# Antibody Fv substitutions against DEK

The target was DEK from Mesangiospermae, possibly a single domain: MEAEAEAEAARKAEEGIEEKILGALRARVSDFKEQADSITLENVRRTLEKDLGMNAYALDAHKRFIKQSLEQV

The starting Fv, numbered sequentially along each chain: VH: QVQLQQSGAELVKPGASVKISCKASGVTSTDFDMNWVKQRPGKGLEWIGQINLEDGDINYNGKFKGKATLTADKSSSTAYMQLSSLSSEDSAVYFCARDDPSSKYLMLAYWGQGTSVTVSS VL: DIQMTQTTSSLSASLGDRVTISCRASQDIGYYLNWYQQKPDGTVKLLIYYTTRLYSGVPSRFSGSGSGTDYSLTISNLEQEDIATYFCQQYPILLWTFGGGTKLEIK

All structures here were computed, and every statement about binding is a prediction from a modelled interface, not a measurement.

## Heavy-chain CDR3 and the light-chain loops

The first mutant combined heavy-chain Tyr105Phe and Leu108Met. Tyr105 had lain against target Glu14 and hydrogen-bonded to it, while Leu108 had no steady contact. The mutant was predicted to bind better than the start and became the reference, the design on which further substitutions were built and judged. Phe105 still lay against Glu14 and kept its backbone hydrogen bond to target Arg64. The hydroxyl therefore seemed dispensable, but the contacts did not explain the gain, and neither substitution could be credited alone.

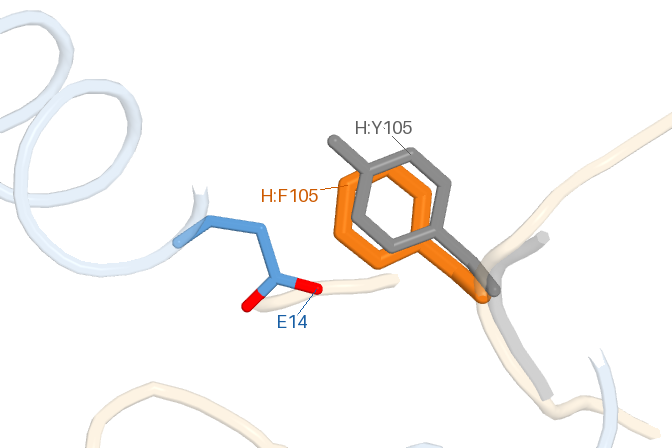
Heavy-chain Tyr105Phe beside target Glu14, with the old side chain gray, the new one orange and the target blue. These views use one predicted model apiece and draw its polar contacts as dashes; some don't hold up in repeat predictions, and the text doesn't count them.

Heavy-chain Ser102Asp was paired with light-chain Pro92Val. Ser102 had no steady partner, and Pro92 only grazed target Tyr57, Asp60 and Ala61. Predicted affinity was about the same, so the reference stood. The new residues behaved much like the old, and extra packing elsewhere, against target Arg64 and Glu18, brought no net benefit.

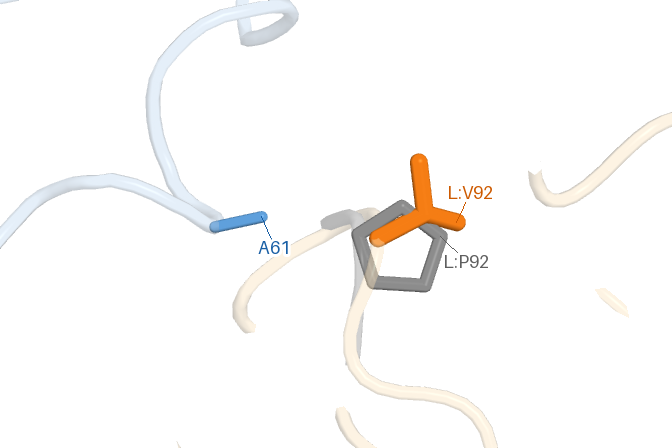
Light-chain Pro92Val near target Ala61.

Next came heavy-chain Ser103Asn with light-chain Tyr32Phe. The Ser103 backbone had hydrogen-bonded to target Arg64, while Tyr32 bonded to target Glu14 and His62 and rested on Ala61. This mutant was predicted to bind far worse and was dropped. It could not be placed reliably on DEK, so lost hydroxyl bonds or a disturbed heavy-chain loop remained conjectures.

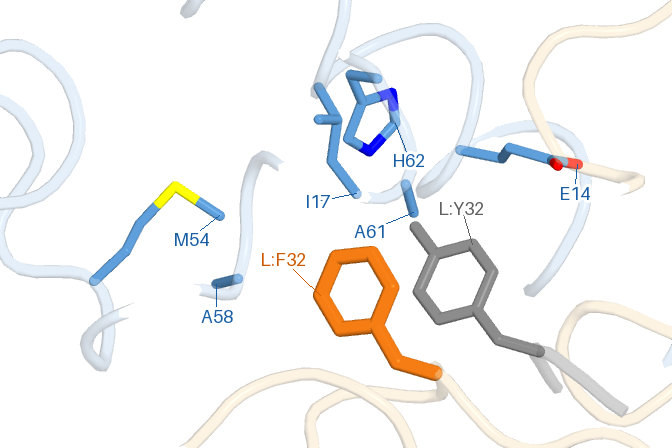
Light-chain Tyr32Phe among target residues including Glu14, Ala61 and His62.

Heavy-chain Asp55Thr and light-chain Tyr50Phe were tested together. Asp55 had formed a salt bridge with target Lys67, and Tyr50 had covered target Ala10 and hydrogen-bonded to its backbone. The mutant came out behind in the prediction and was not kept. Thr55 made no lasting contact, and Phe50 touched target Ala10 and Glu14 without the hydrogen bond. Either polar loss may have mattered, as may a lost backbone bond from light-chain Leu94 to target Asp60.

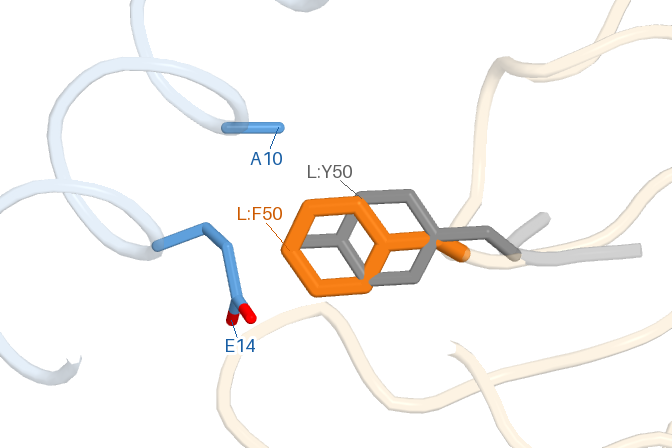
Light-chain Tyr50Phe beside target Ala10 and Glu14.

Heavy-chain Pro101Tyr and Leu106Gln changed a proline that skimmed target Arg64 and Gln68 and a leucine nestled against target Ala61, Lys63 and Arg64. Predicted affinity was lower, and the reference stayed. Tyr101 leaned on Arg64, while Gln106 hydrogen-bonded to the backbone of target Asp60 and Ala61 but packed only against Lys63. The new bonds may not have repaid the loss of leucine's nonpolar fit, although the tyrosine could also have contributed.

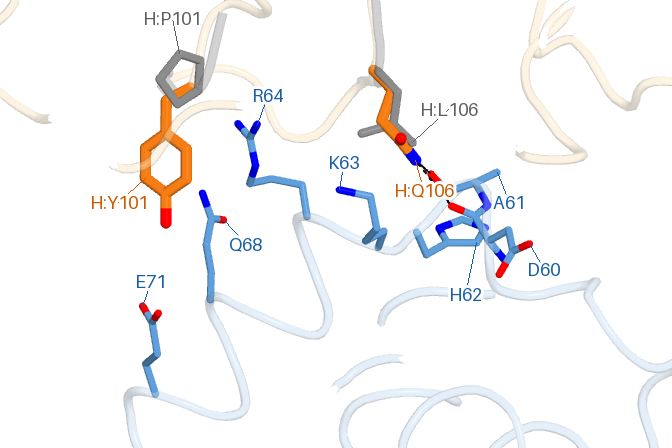
Heavy-chain Leu106Gln and Pro101Tyr with target residues including Asp60, Ala61, Lys63 and Arg64.

## Around the target's basic patch

Heavy-chain Asp33Lys and Asp55Ser replaced the salt-bridge partners of target Lys63 and Lys67, respectively. The mutant was a far poorer predicted binder and was set aside. No dependable complex emerged, but removing both acids and adding a positive charge near the target's lysines plausibly turned attraction into repulsion.

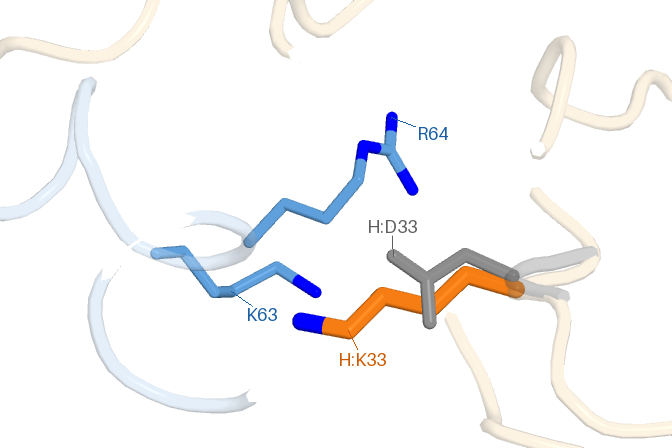
Heavy-chain Asp33Lys, overlaid on the reference pose, near target Lys63 and Arg64.

Heavy-chain Pro101Ser came with light-chain Pro92Lys. Both prolines had made only glancing contacts, the former with target Arg64 and Gln68, the latter with target Tyr57, Asp60 and Ala61. Predicted affinity was far lower, and neither substitution was kept. The binding orientation was uncertain, leaving looser loops or an unfavorable positive charge as untested explanations.

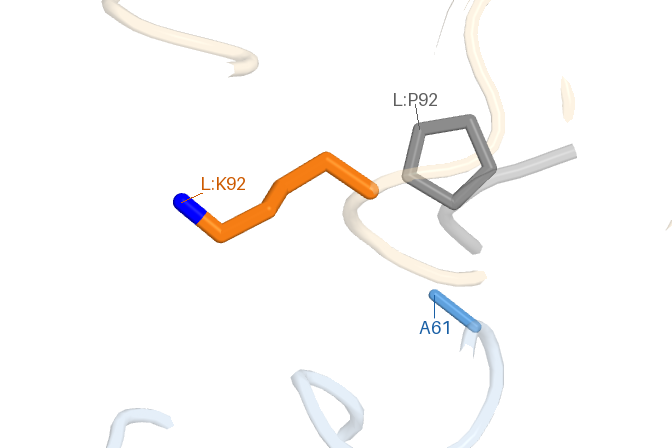
Light-chain Pro92Lys near target Ala61.

## The surfaces around target Ala10, Glu14 and Ala61

Light-chain Tyr32Phe returned, now with light-chain Tyr50Thr. Tyr32 had hydrogen-bonded to target Glu14 and His62, and Tyr50 to the backbone of target Ala10. The mutant was predicted to bind more weakly and was discarded. Phe32 rested on target Ala61 and His62 without hydrogen bonds, and Thr50 lost steady contact, probably being too short. The cost could not be divided between them.

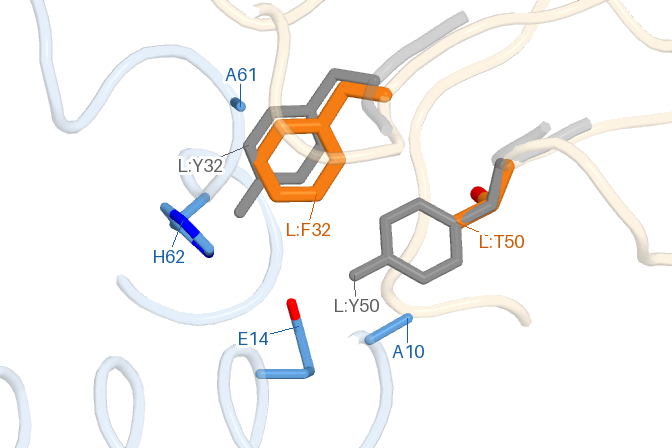
Light-chain Tyr32Phe and Tyr50Thr with target Ala10, Glu14, Ala61 and His62.

Light-chain Pro92Val was then made alone, at the proline that brushed target Tyr57, Asp60 and Ala61. It came out ahead in the prediction and became the reference. Valine itself hardly touched DEK, but packing appeared between heavy-chain Asp99 and target Arg64, light-chain Tyr31 and target Ala9, and light-chain Tyr50 and target Glu14. The benefit thus seemed indirect, and heavy-chain Ser102Asp had probably offset it earlier.

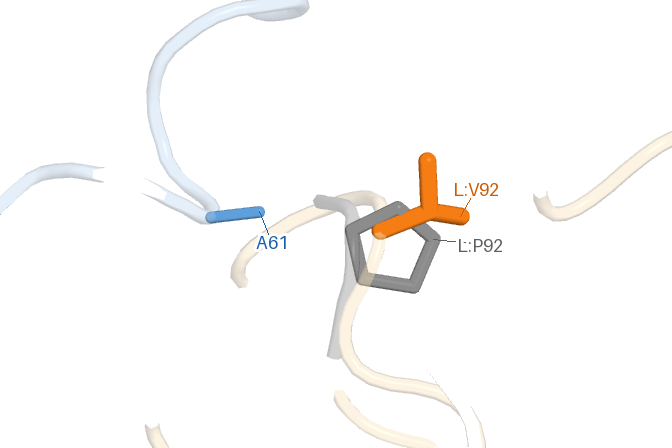
Light-chain Pro92Val beside target Ala61.

Heavy-chain Phe105Trp enlarged the ring lying against target Glu14. This mutant was predicted to bind worse, so phenylalanine stayed. Trp105 kept the backbone bond to target Arg64 but no longer packed against Glu14. Light-chain Tyr50 also came off Glu14, and light-chain Thr52 off target Ala7, suggesting that the bulkier ring unsettled the surrounding fit.

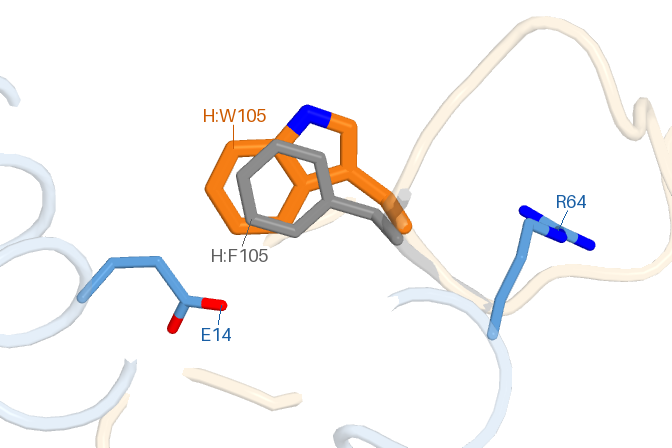
Heavy-chain Phe105Trp with target Glu14 and Arg64.

Light-chain Tyr31Ile replaced a ring spread across target Ala9, Ala10 and Ala13. The mutant was predicted to bind far more weakly and was rejected. Of those alanines, Ile31 reached only Ala10, and packing was also lost at heavy-chain Phe105 and light-chain Thr52. Alanines leave a helix face fairly flat, which a broad ring probably covered better than a short, branched side chain.

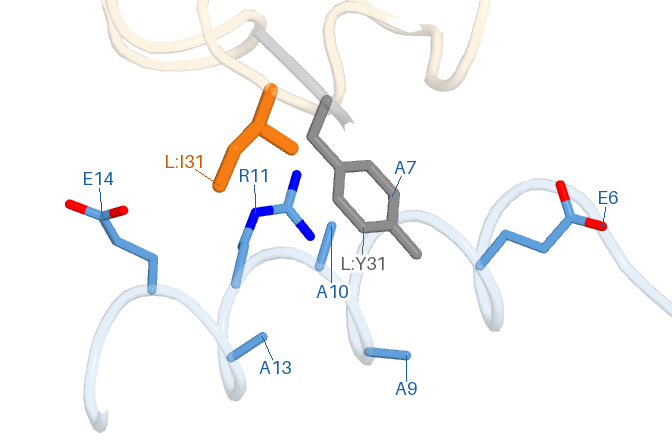
Light-chain Tyr31Ile along target residues including Ala9, Ala10 and Ala13.

Heavy-chain Phe32Tyr and light-chain Ile93Thr altered two residues without steady target contacts in the reference. The mutant was a better predicted binder, and both substitutions entered the reference. Thr93 now lay against target Tyr57, while heavy-chain Tyr32 still had no lasting partner. The smaller threonine may have fitted that target loop more easily, but its effect was not isolated.

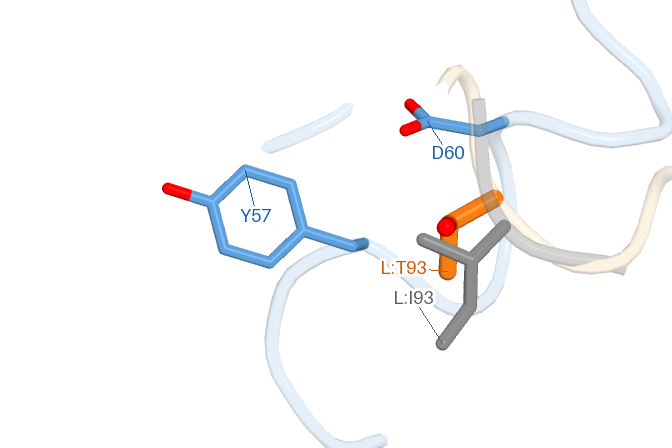
Light-chain Ile93Thr near target Tyr57 and Asp60.

## Charged contacts and the alanine-rich helix

Heavy-chain Asp99Gln was combined with light-chain Arg53Asn. Asp99 had packed against target Arg64 and formed a salt bridge with it, while Arg53 scarcely reached target Arg11. The prediction was essentially level, and the reference was retained. Gln99 kept the packing without the charge pair. Arg64 gained backbone hydrogen bonds from heavy-chain Asp31 and Pro101 while losing that from heavy-chain Phe105, a rearrangement that may have compensated.

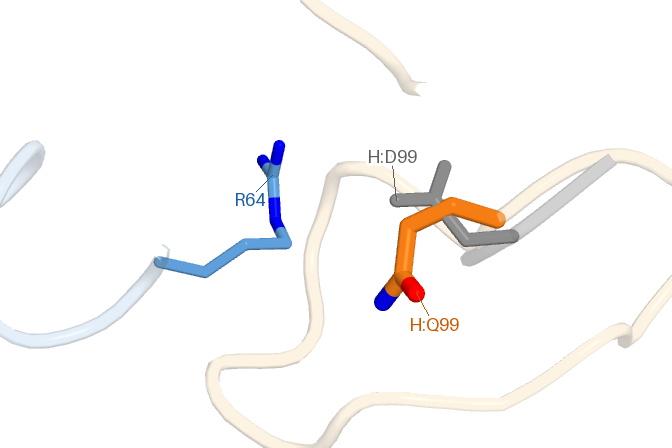
Heavy-chain Asp99Gln beside target Arg64.

Heavy-chain Asp55Asn put a neutral amide in place of an acid paired with target Lys67. Predicted binding hardly changed, and Asp55 stayed. Asn55 only grazed the lysine, so this salt bridge appeared dispensable, perhaps because heavy-chain Asp31 also paired with Lys67.

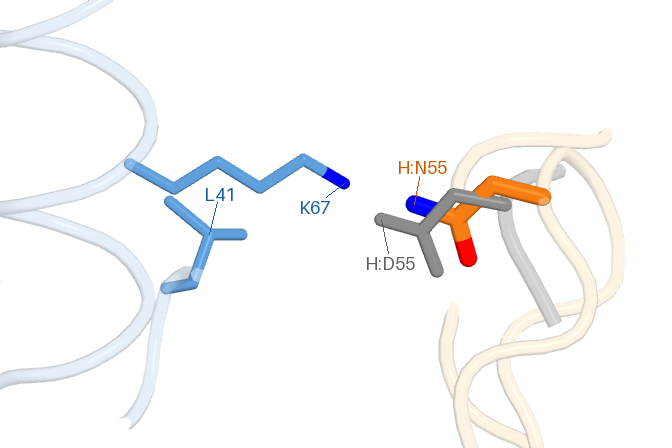
Heavy-chain Asp55Asn with target Leu41 and Lys67.

Heavy-chain Asp33Phe accompanied light-chain Tyr50His. Asp33 had paired with target Lys63, and Tyr50 had covered target Ala10 and Glu14 while bonding to the Ala10 backbone. The mutant came out far behind in the prediction and was dropped. Phe33 touched Lys63 without a salt bridge, His50 only brushed Glu14, and some heavy-chain contacts with target Arg64 disappeared. Losses on both target helices probably contributed.

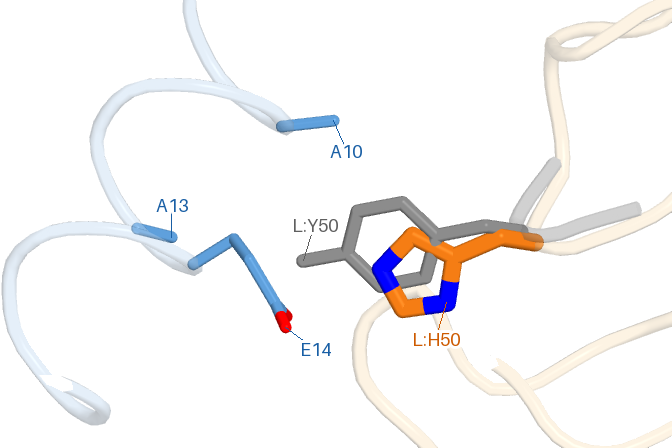
Light-chain Tyr50His near target Ala10, Ala13 and Glu14.

Heavy-chain Phe105Glu and light-chain Tyr50Arg put charges in place of two rings that had rested on target Glu14. Predicted affinity was lower, leaving the reference in place. Arg50 kept the hydrogen bond to the target Ala10 backbone and formed a salt bridge with Glu14, but Glu105 brought a negative charge close to that same acid. Repulsion and lost ring packing likely outweighed the new pair.

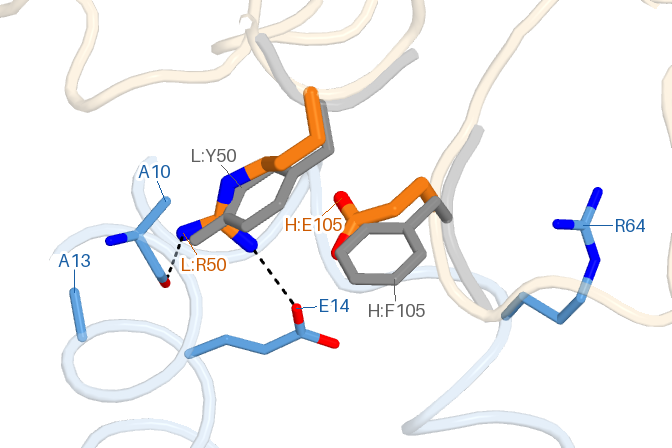
Light-chain Tyr50Arg and heavy-chain Phe105Glu with target Ala10, Ala13, Glu14 and Arg64.

Heavy-chain Asp99Tyr and light-chain Tyr31Asn replaced the salt-bridge partner of target Arg64 and the ring over target Ala9, Ala10 and Ala13. The mutant was predicted to bind far worse and was not adopted. Its modelled placement was unreliable. Losing the light-chain ring would fit the Tyr31Ile result, though crowding near Arg64 was also possible.

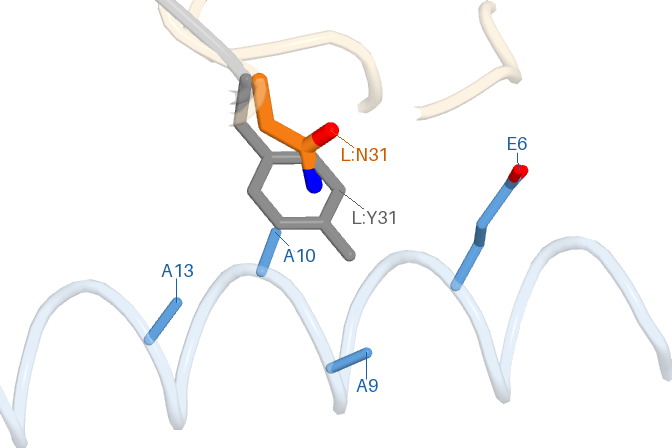
Light-chain Tyr31Asn, overlaid on the reference pose, with target Glu6, Ala9, Ala10 and Ala13.

## The whole interface

The best design carried heavy-chain Phe32Tyr, Tyr105Phe and Leu108Met with light-chain Pro92Val and Ile93Thr. Its interface was modelled with confidence, and it was predicted to bind far more tightly than the start.

Its sequence: VH: QVQLQQSGAELVKPGASVKISCKASGVTSTDYDMNWVKQRPGKGLEWIGQINLEDGDINYNGKFKGKATLTADKSSSTAYMQLSSLSSEDSAVYFCARDDPSSKFLMMAYWGQGTSVTVSS VL: DIQMTQTTSSLSASLGDRVTISCRASQDIGYYLNWYQQKPDGTVKLLIYYTTRLYSGVPSRFSGSGSGTDYSLTISNLEQEDIATYFCQQYVTLLWTFGGGTKLEIK

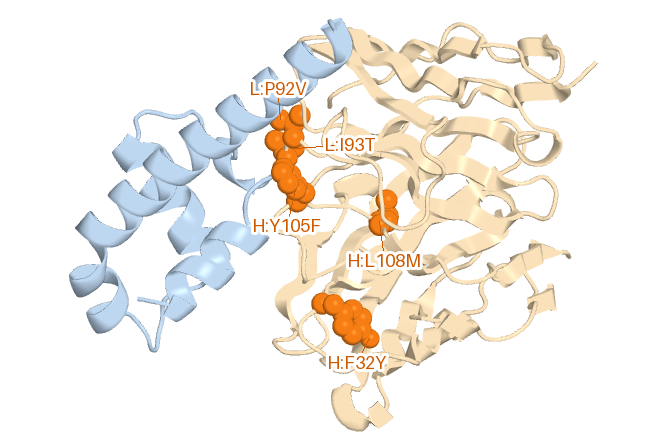
The final complex, with DEK pale blue, the Fv pale orange and side chains that differ from the start as orange spheres.

Along DEK's alanine-rich helix, the predictions favored aromatic cover. The clearest cases were light-chain Tyr31 across the alanines and heavy-chain Phe105, in preference to tryptophan, against target Glu14. Light-chain Tyr32 and Tyr50 supplied both rings and hydrogen bonds and appeared worth keeping, although neither was changed alone.

At the basic patch, the favored designs kept an acid at heavy-chain 33 for target Lys63 and a nonpolar leucine at heavy-chain 106 against target Ala61, Lys63 and Arg64, again on evidence from paired substitutions. Neutral amides seemed tolerated at heavy-chain 55 and 99. Near target Tyr57 and Ala61, the predictions favored small, uncharged side chains: valine at light-chain 92 and, less certainly, threonine at 93. They argued against shrinking the light-chain tyrosines, facing target Lys63 with a positive charge, or placing an acid beside target Glu14.